The target is a bacterial protein of the NTF2 enzyme family: MSIPQDPVEAQLQAYNARDVDAFMACYTDDCVVEDGDGTRMMAGSEQMRERYAALFAGSPHLHCTLVTRIRVGEHVMDEERISGRLGTPEGETRHAVAVYKLRGDKICHVRFYRDQQKWR

The starting binder is a nanobody (VHH): EVQLVESGGGLVQPGRSLTLSCAASGFAVSDYVMGWYRQAPGKQRELVAAILGDSTGYADSVKGRFTISRDNAKNSIYLQMNSLRPEDTALYYCARLRVRTRFLSVDVWGQGTQVTVSS

Predicted starting complex, target first:
């Protein structure tokens, strides 16, 4: 098994393994997560650990499929389809784009873009 | 206005069972993802179990021992805790959740009910 080359790929692998320790290792302690309009959803590794771990525990079949990855400088943009997520009907996926900003070998900022009508 | 009120906590011996109850007001439990969290001394709050419709999910540490359920007529959720262990000792919270893109957020917390598992 090869070691992931970057924190964005590493966090995707950890997410799909529902491994919160490996997931959080890819992020800076001061990472900020925002919604598509810039609204801060959370800040800091303590909040991130709690909330991602909650989804992992609540979603035994969670899987995030990478559709497209684009890299521009210190930013990585992942088009994703997420299945098995708690609250999503069986057989359905939710479509989103995550934009990651890197600082060194870790992610320091994430913004999620999604179809808000499907996330009500 | 919106409230979650837990009950059913207490002191029990290892191996015994408890049922926690959470009565909701101001909204219908059937319309939301609902869950139970716990916080042991010195630890972060963690999701124990969650329910939406027919779907349930559990933390690995409680799978096979705990069961979450919902009664829409009583606007309540429950946590049946079997084969209790000392490490289940915690303050247990009822929560109304929002499912975000890649994580869960809690938008309403209950006040909590203490469960202590000790000889």
């Amino acid at each position: 098994m090869s070691i992931p080359q970057d924190p964005v790929e590493a966090q995707l692998q950890a997410y799909n393994a529902r491994d919160v320790d490996a997931f959080m290792a890819c992020y800076t302690d001061d990472c900020v997560v925002e919604d598509g309009d810039g609204t801060r959803m959370m800040a800091g590794s303590e909040q991130m650990r709690e909330r991602y771990a909650a989804l992992f525990a609540g979603s035994p079949h969670l899987h995030c499929t990478l559709v497209t990855r684009i890299r521009v400088g210190e930013h990585v943009m992942d088009e994703e389809r997420i299945s098995g997520r708690l609250g999503t009907p069986e057989g359905e996926t939710r479509h989103a784009v995550a934009v990651y900003k890197l600082r060194g070998d870790k992610i320091c900022h994430v913004r999620f873009y999604r179809d808000q009508q499907k996330w009500r | 206005e919106v409230q979650l009120v837990e009950s059913g906590g207490g002191l029990v011996q290892p191996g015994r069972s408890l049922t926690l109850s959470c009565a909701a007001s101001g909204f219908a439990v059937s319309d939301y993802v609902m869950g139970w969290y716990r916080q042991a001394p010195g630890k972060q709050r963690e999701l124990v179990a969650a329910i939406l419709g027919d779907s349930t999910g559990y933390a690995d540490s409680v799978k096979g021992r705990f069961t979450i359920s919902r009664d829409n007529a009583k606007n309540s959720i429950y946590l049946q805790m079997n084969s209790l262990r000392p490490e289940d000792t915690a303050l247990y919270y009822c929560a109304r959740l929002r499912v975000r893109t890649r994580f869960l957020s809690v938008d309403v917390w209950g006040q909590g009910t203490q469960v202590t598992v000790s000889s």

The site combines target helix residues, including Y15, R51, Y52, A54 and L55, strand residues M41, M42, E80, I82 and F112, and a loop carrying R85, L86 and G87. The nanobody meets it mainly through CDR3 residues 99 to 105. Numbering is sequential along each chain and follows no antibody scheme. All structures and binding outcomes here are computed, not measured. Each mutant is made from the current lead and compared with it, beginning with the starting binder.

F103M is a far poorer predicted binder. In the lead, binder F103 lies among target M41, M42, R51, Y52 and F112, whereas the mutant cannot be placed reliably. Methionine is also hydrophobic, so this pocket may depend on the shape and rigidity of the ring.

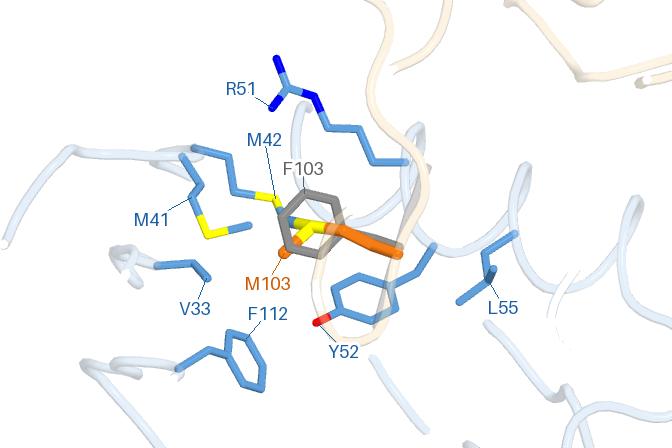
F103M is shown with the old side chain in gray, the new one in orange, and target residues including M41, Y52 and F112 in blue. Only one of the repeated predictions is pictured each time, with dashes for its possible hydrogen bonds; only those that persist from model to model count as bonds in the text.

With F103N+S105T, computed binding goes down sharply. A small polar amide replaces the ring, and a branched side chain replaces the serine that hydrogen bonds to target R51. Asparagine seems ill suited to a largely nonpolar pocket, but no dependable complex emerges and the two effects cannot be separated.

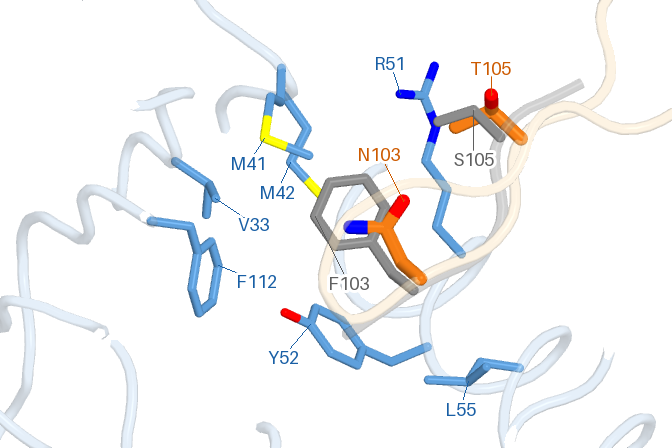
F103N+S105T is shown with target M41, M42, R51 and Y52.

R102I is much less likely to bind, by the model. Binder R102 forms a salt bridge with target E80, hydrogen bonds to target Q11 and Y100, and rests against target Y15, I82 and F112, with a backbone hydrogen bond to Y15 as well. Isoleucine offers neither charge nor side-chain hydrogen bonds, which may be why the mutant finds no settled position.

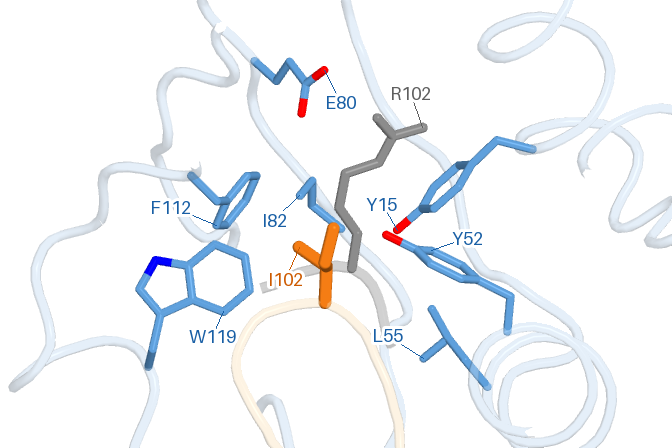
R102I is shown among target Y15, E80, I82 and F112.

F103D+L104V is expected to be a much weaker binder. Binder L104 lies against target A54 and L55 and shares a main-chain hydrogen bond with target R51. Valine shortens that side chain, while aspartate would bring a charge into the phenylalanine's pocket. Either could be costly, and the mutant's own contacts are uncertain.

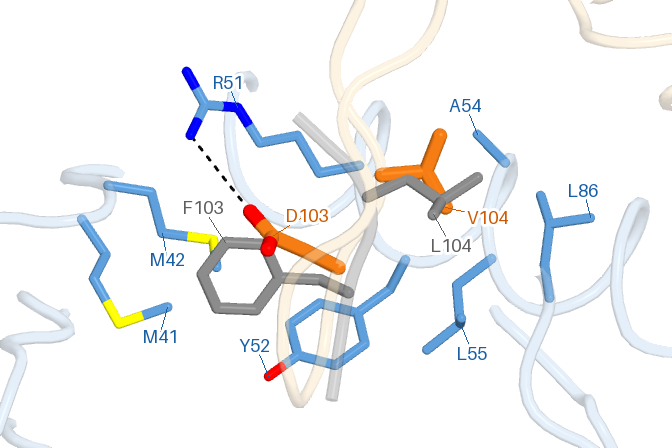
F103D+L104V is shown with target M41, Y52, A54 and L55.

R102L makes a far poorer predicted binder, with no well-defined binding mode. Like isoleucine, leucine could in principle lean on target I82 and F112 but cannot pair with target E80. Nonpolar bulk alone appears insufficient here.

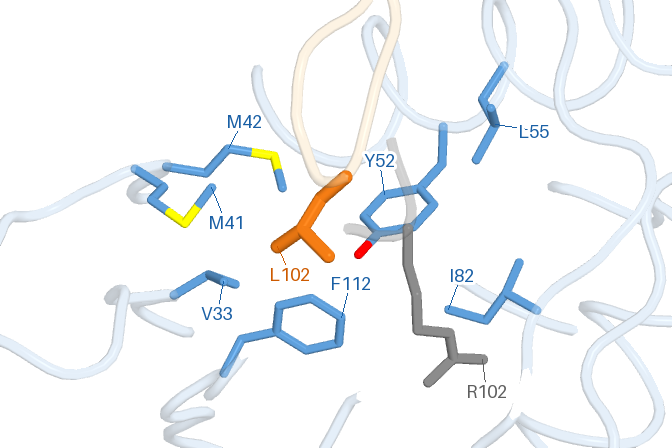
R102L is shown near target Y52, L55, I82 and F112.

For S55T+R102S, computed binding falls steeply. Binder S55, in CDR2, has no persistent contact with the target, while serine at 102 would probably be too short to reach the arginine's partners. That makes R102S the likelier cause, although this pair does not isolate it and yields no trustworthy interface.

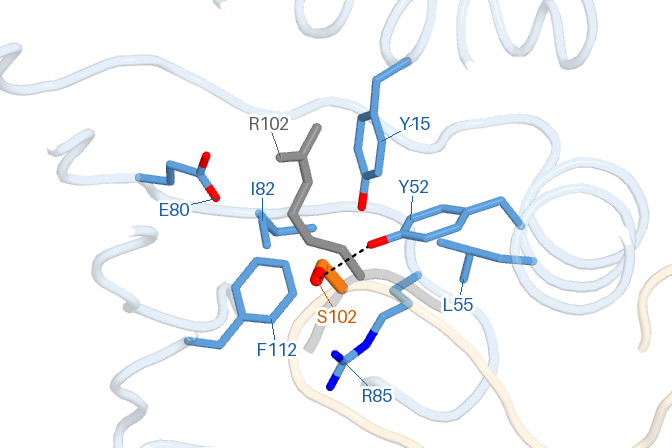
The R102S mutation is shown with target Y15, E80, I82 and R85.

By the model, T101D+L104R is far less likely to bind. In the lead, binder T101 touches target F112 and W119, and binder L104 covers target A54 and L55. Both mutations would put charges against nonpolar surfaces, a plausible penalty, but the mutant's placement is too uncertain to show it.

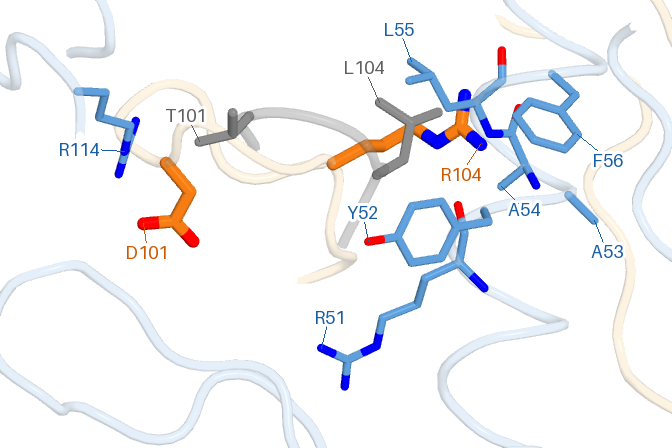
T101D+L104R is laid onto the lead's pose, beside target R51, A54, L55 and R114.

R102E is expected to bind much more weakly. The mutation reverses the charge that pairs with target E80, and no stable arrangement is predicted. Repulsion between the two carboxylates may add to the loss of the salt bridge.

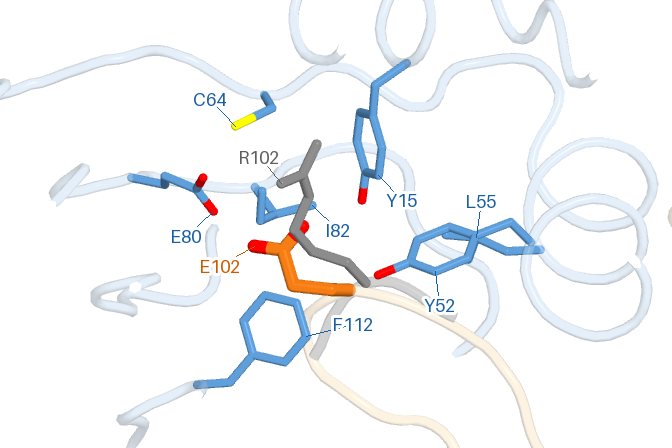
R102E is shown with target Y15, C64, E80 and I82.

R102K+F103R is a far poorer predicted binder and cannot be positioned with confidence. Lysine keeps a positive charge for target E80 but lacks arginine's flat hydrogen-bonding group, and arginine at 103 would carry a charge in among the target's methionines and aromatic rings. Since the phenylalanine is lost too, lysine's own effect is unknown. The starting binder remains the lead.

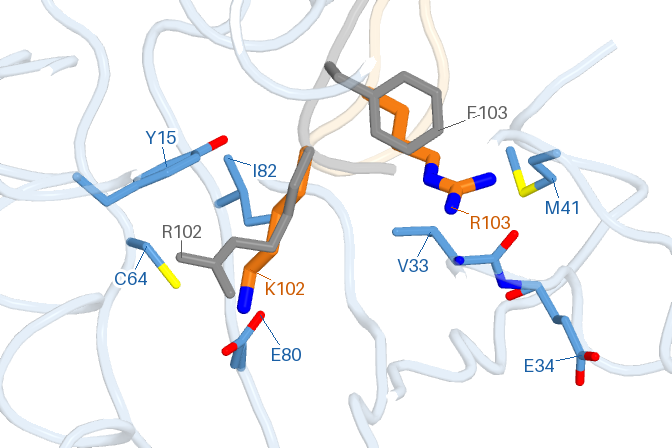
R102K+F103R is overlaid on the lead's pose, with target Y15, M41, E80 and I82.

With L104I, computed binding goes up. Isoleucine keeps leucine's contacts with target A54 and L55 and the main-chain hydrogen bond to target R51. Its branching may fit the helix surface better, though the unchanged contacts do not explain the gain. This mutant becomes the current lead.

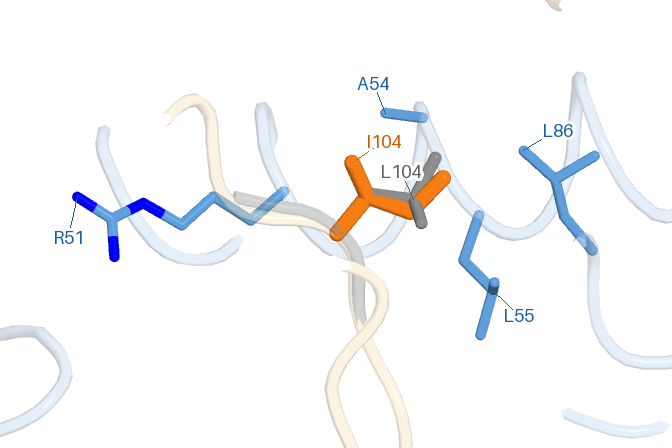
L104I is shown against target R51, A54, L55 and L86.

Y58V+I104L is a poorer predicted binder than the new lead. Binder position 58 only grazes target A57 as either residue, and position 104 keeps its partners, but binder R102 no longer packs against target E80. Undoing L104I could account for the decline, leaving the role of Y58V unclear. The lead keeps Y58 and I104.

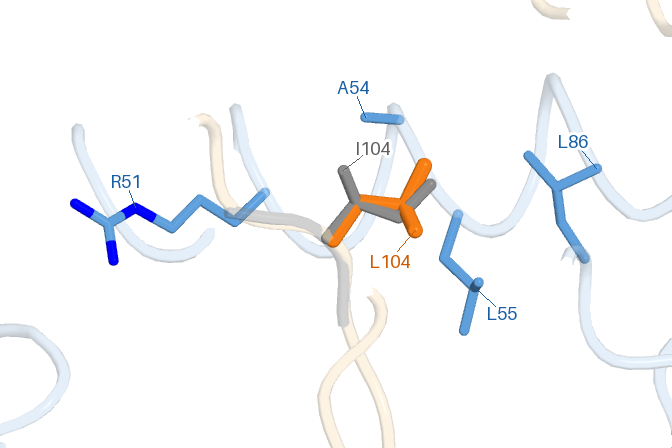
The I104L mutation is shown with target R51, A54, L55 and L86.

R100H is expected to be a stronger binder. Both residues touch target M41 and make a backbone hydrogen bond to target R85, but the arginine also sits close to the positive charge of target R114. A mostly neutral histidine probably relieves that repulsion. Nearby, binder R102 gains packing against target Y52, as does binder S105 against target R51. The current lead now carries R100H+L104I.

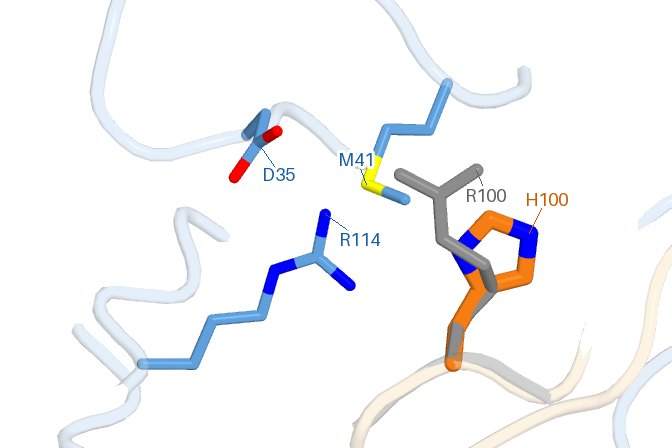
R100H is shown with target D35, M41 and R114.

On this lead, R102S sends computed binding far down and leaves the complex poorly defined. Serine gives up the charge that meets target E80 and most of the bulk that meets target Y15, Y52, I82 and F112. The mutation is thus damaging on its own, without S55T.

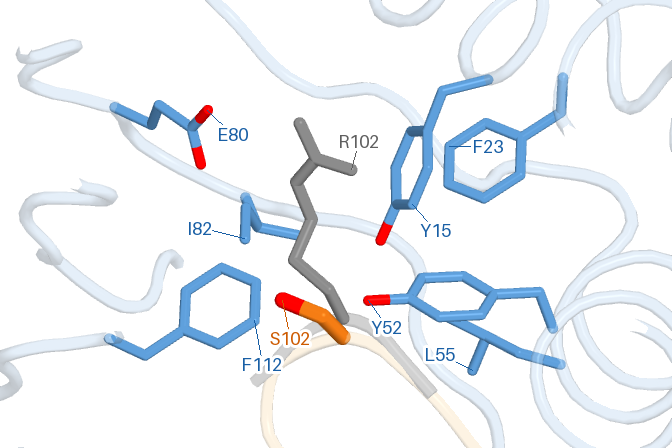
R102S is shown among target Y15, Y52, E80 and F112.

F103L is much less likely to bind, by the model, and no reliable contacts replace those of the ring. Leucine, like methionine, preserves hydrophobicity without aromaticity. Together the two mutants suggest that the pocket around target M41, M42 and Y52 favors a broad, flat side chain.

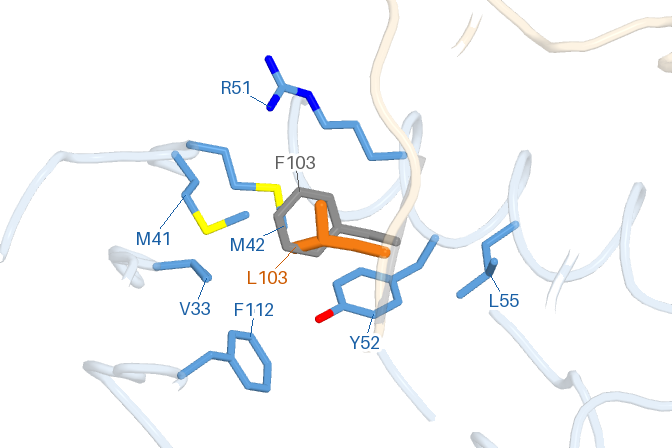
F103L is shown with target M41, M42, Y52 and F112.

Y58H leaves computed binding about the same. Tyrosine and histidine each just brush target A57, so the side chain probably contributes little. The mutation is not carried forward.

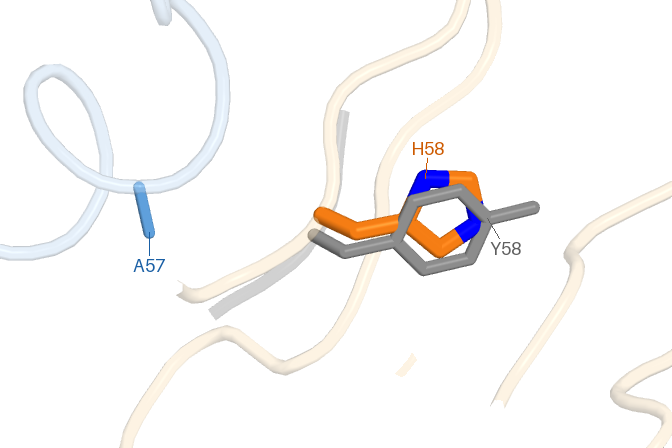
Y58H is shown beside target A57.

V33A+R102H is a far better predicted binder. Binder H102 hydrogen bonds to target E80 in place of the salt bridge and still lies against target I82 and F112, while giving up target Q11, Y15, Y52 and Y100. In CDR1, binder A33 scarcely reaches target L86, which the valine had pressed against, and binder L52 now contacts that leucine. Binder V99 and H100 lose their packing against target R85 and M41, respectively.

Histidine may suit position 102 because it combines a flat surface with a hydrogen-bond donor that reaches target E80, as arginine does. The contacts alone do not explain so large a gain, however, and neither mutation is tested separately. Both enter the current lead.

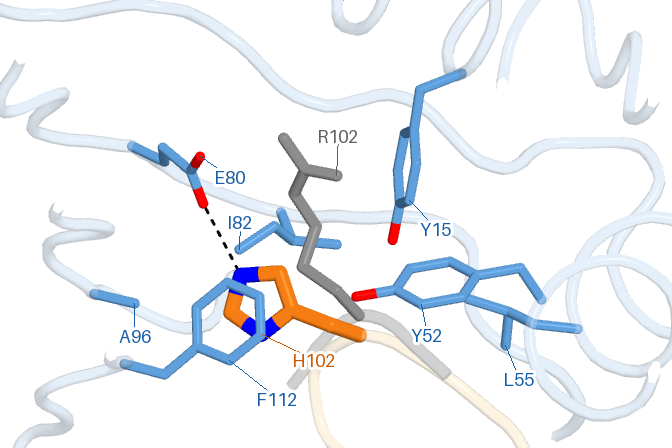
The R102H mutation is shown with target Y15, E80, I82 and F112.

With G57V, computed binding goes down. Binder G57, in CDR2, skims target A57, G58 and P60, whereas valine presses on target G58 and L86. Binder H100 regains target M41, but binder L52 loses target G87, and the main-chain hydrogen bond between binder Y58 and target A57 disappears. The added bulk may displace CDR2, and the lead keeps its glycine.

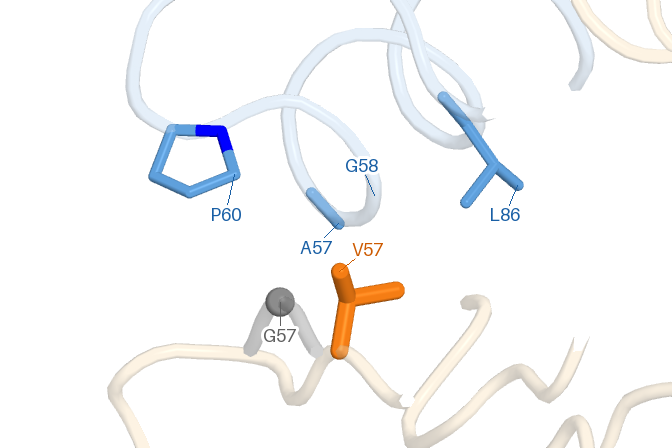
G57V is shown with target A57, G58, P60 and L86.

The best design carries V33A+R100H+R102H+L104I and is a far better predicted binder than the start, with a confidently modelled interface. Its sequence is: EVQLVESGGGLVQPGRSLTLSCAASGFAVSDYAMGWYRQAPGKQRELVAAILGDSTGYADSVKGRFTISRDNAKNSIYLQMNSLRPEDTALYYCARLRVHTHFISVDVWGQGTQVTVSS

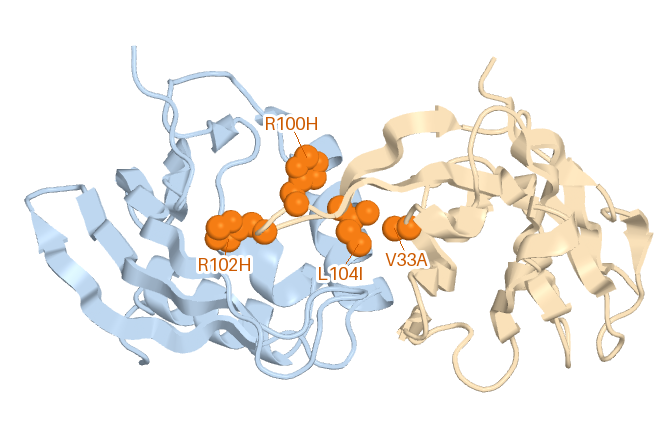
The whole final complex is shown with the target in pale blue, the binder in pale orange, and the side chains that differ from the start as orange spheres.

Against this target, the predictions favor an interface carried by binder positions 102 to 104. Position 103 does best with phenylalanine, set among target M41, M42, R51 and Y52, and even methionine and leucine are poor substitutes. Position 102 appears to need a side chain that can both hydrogen bond to target E80 and lie against target I82 and F112. Arginine serves, and histidine, together with alanine at binder position 33, gives the best computed result. At 104, isoleucine is preferred to leucine over target A54 and L55, with its main chain bonded to target R51. At 100, histidine is preferred to arginine and keeps the backbone bond to target R85.

Around this core, the favored model has binder A50, L52 and V99 gathered on target L86, while framework Q44, R45 and L47 meet target E46, E50 and A54, although none of these binder positions is varied. The predictions argue against aliphatic, very small or acidic side chains at binder position 102, loss of the ring at 103, a positive charge next to target R114, and valine in place of the glycine at binder position 57.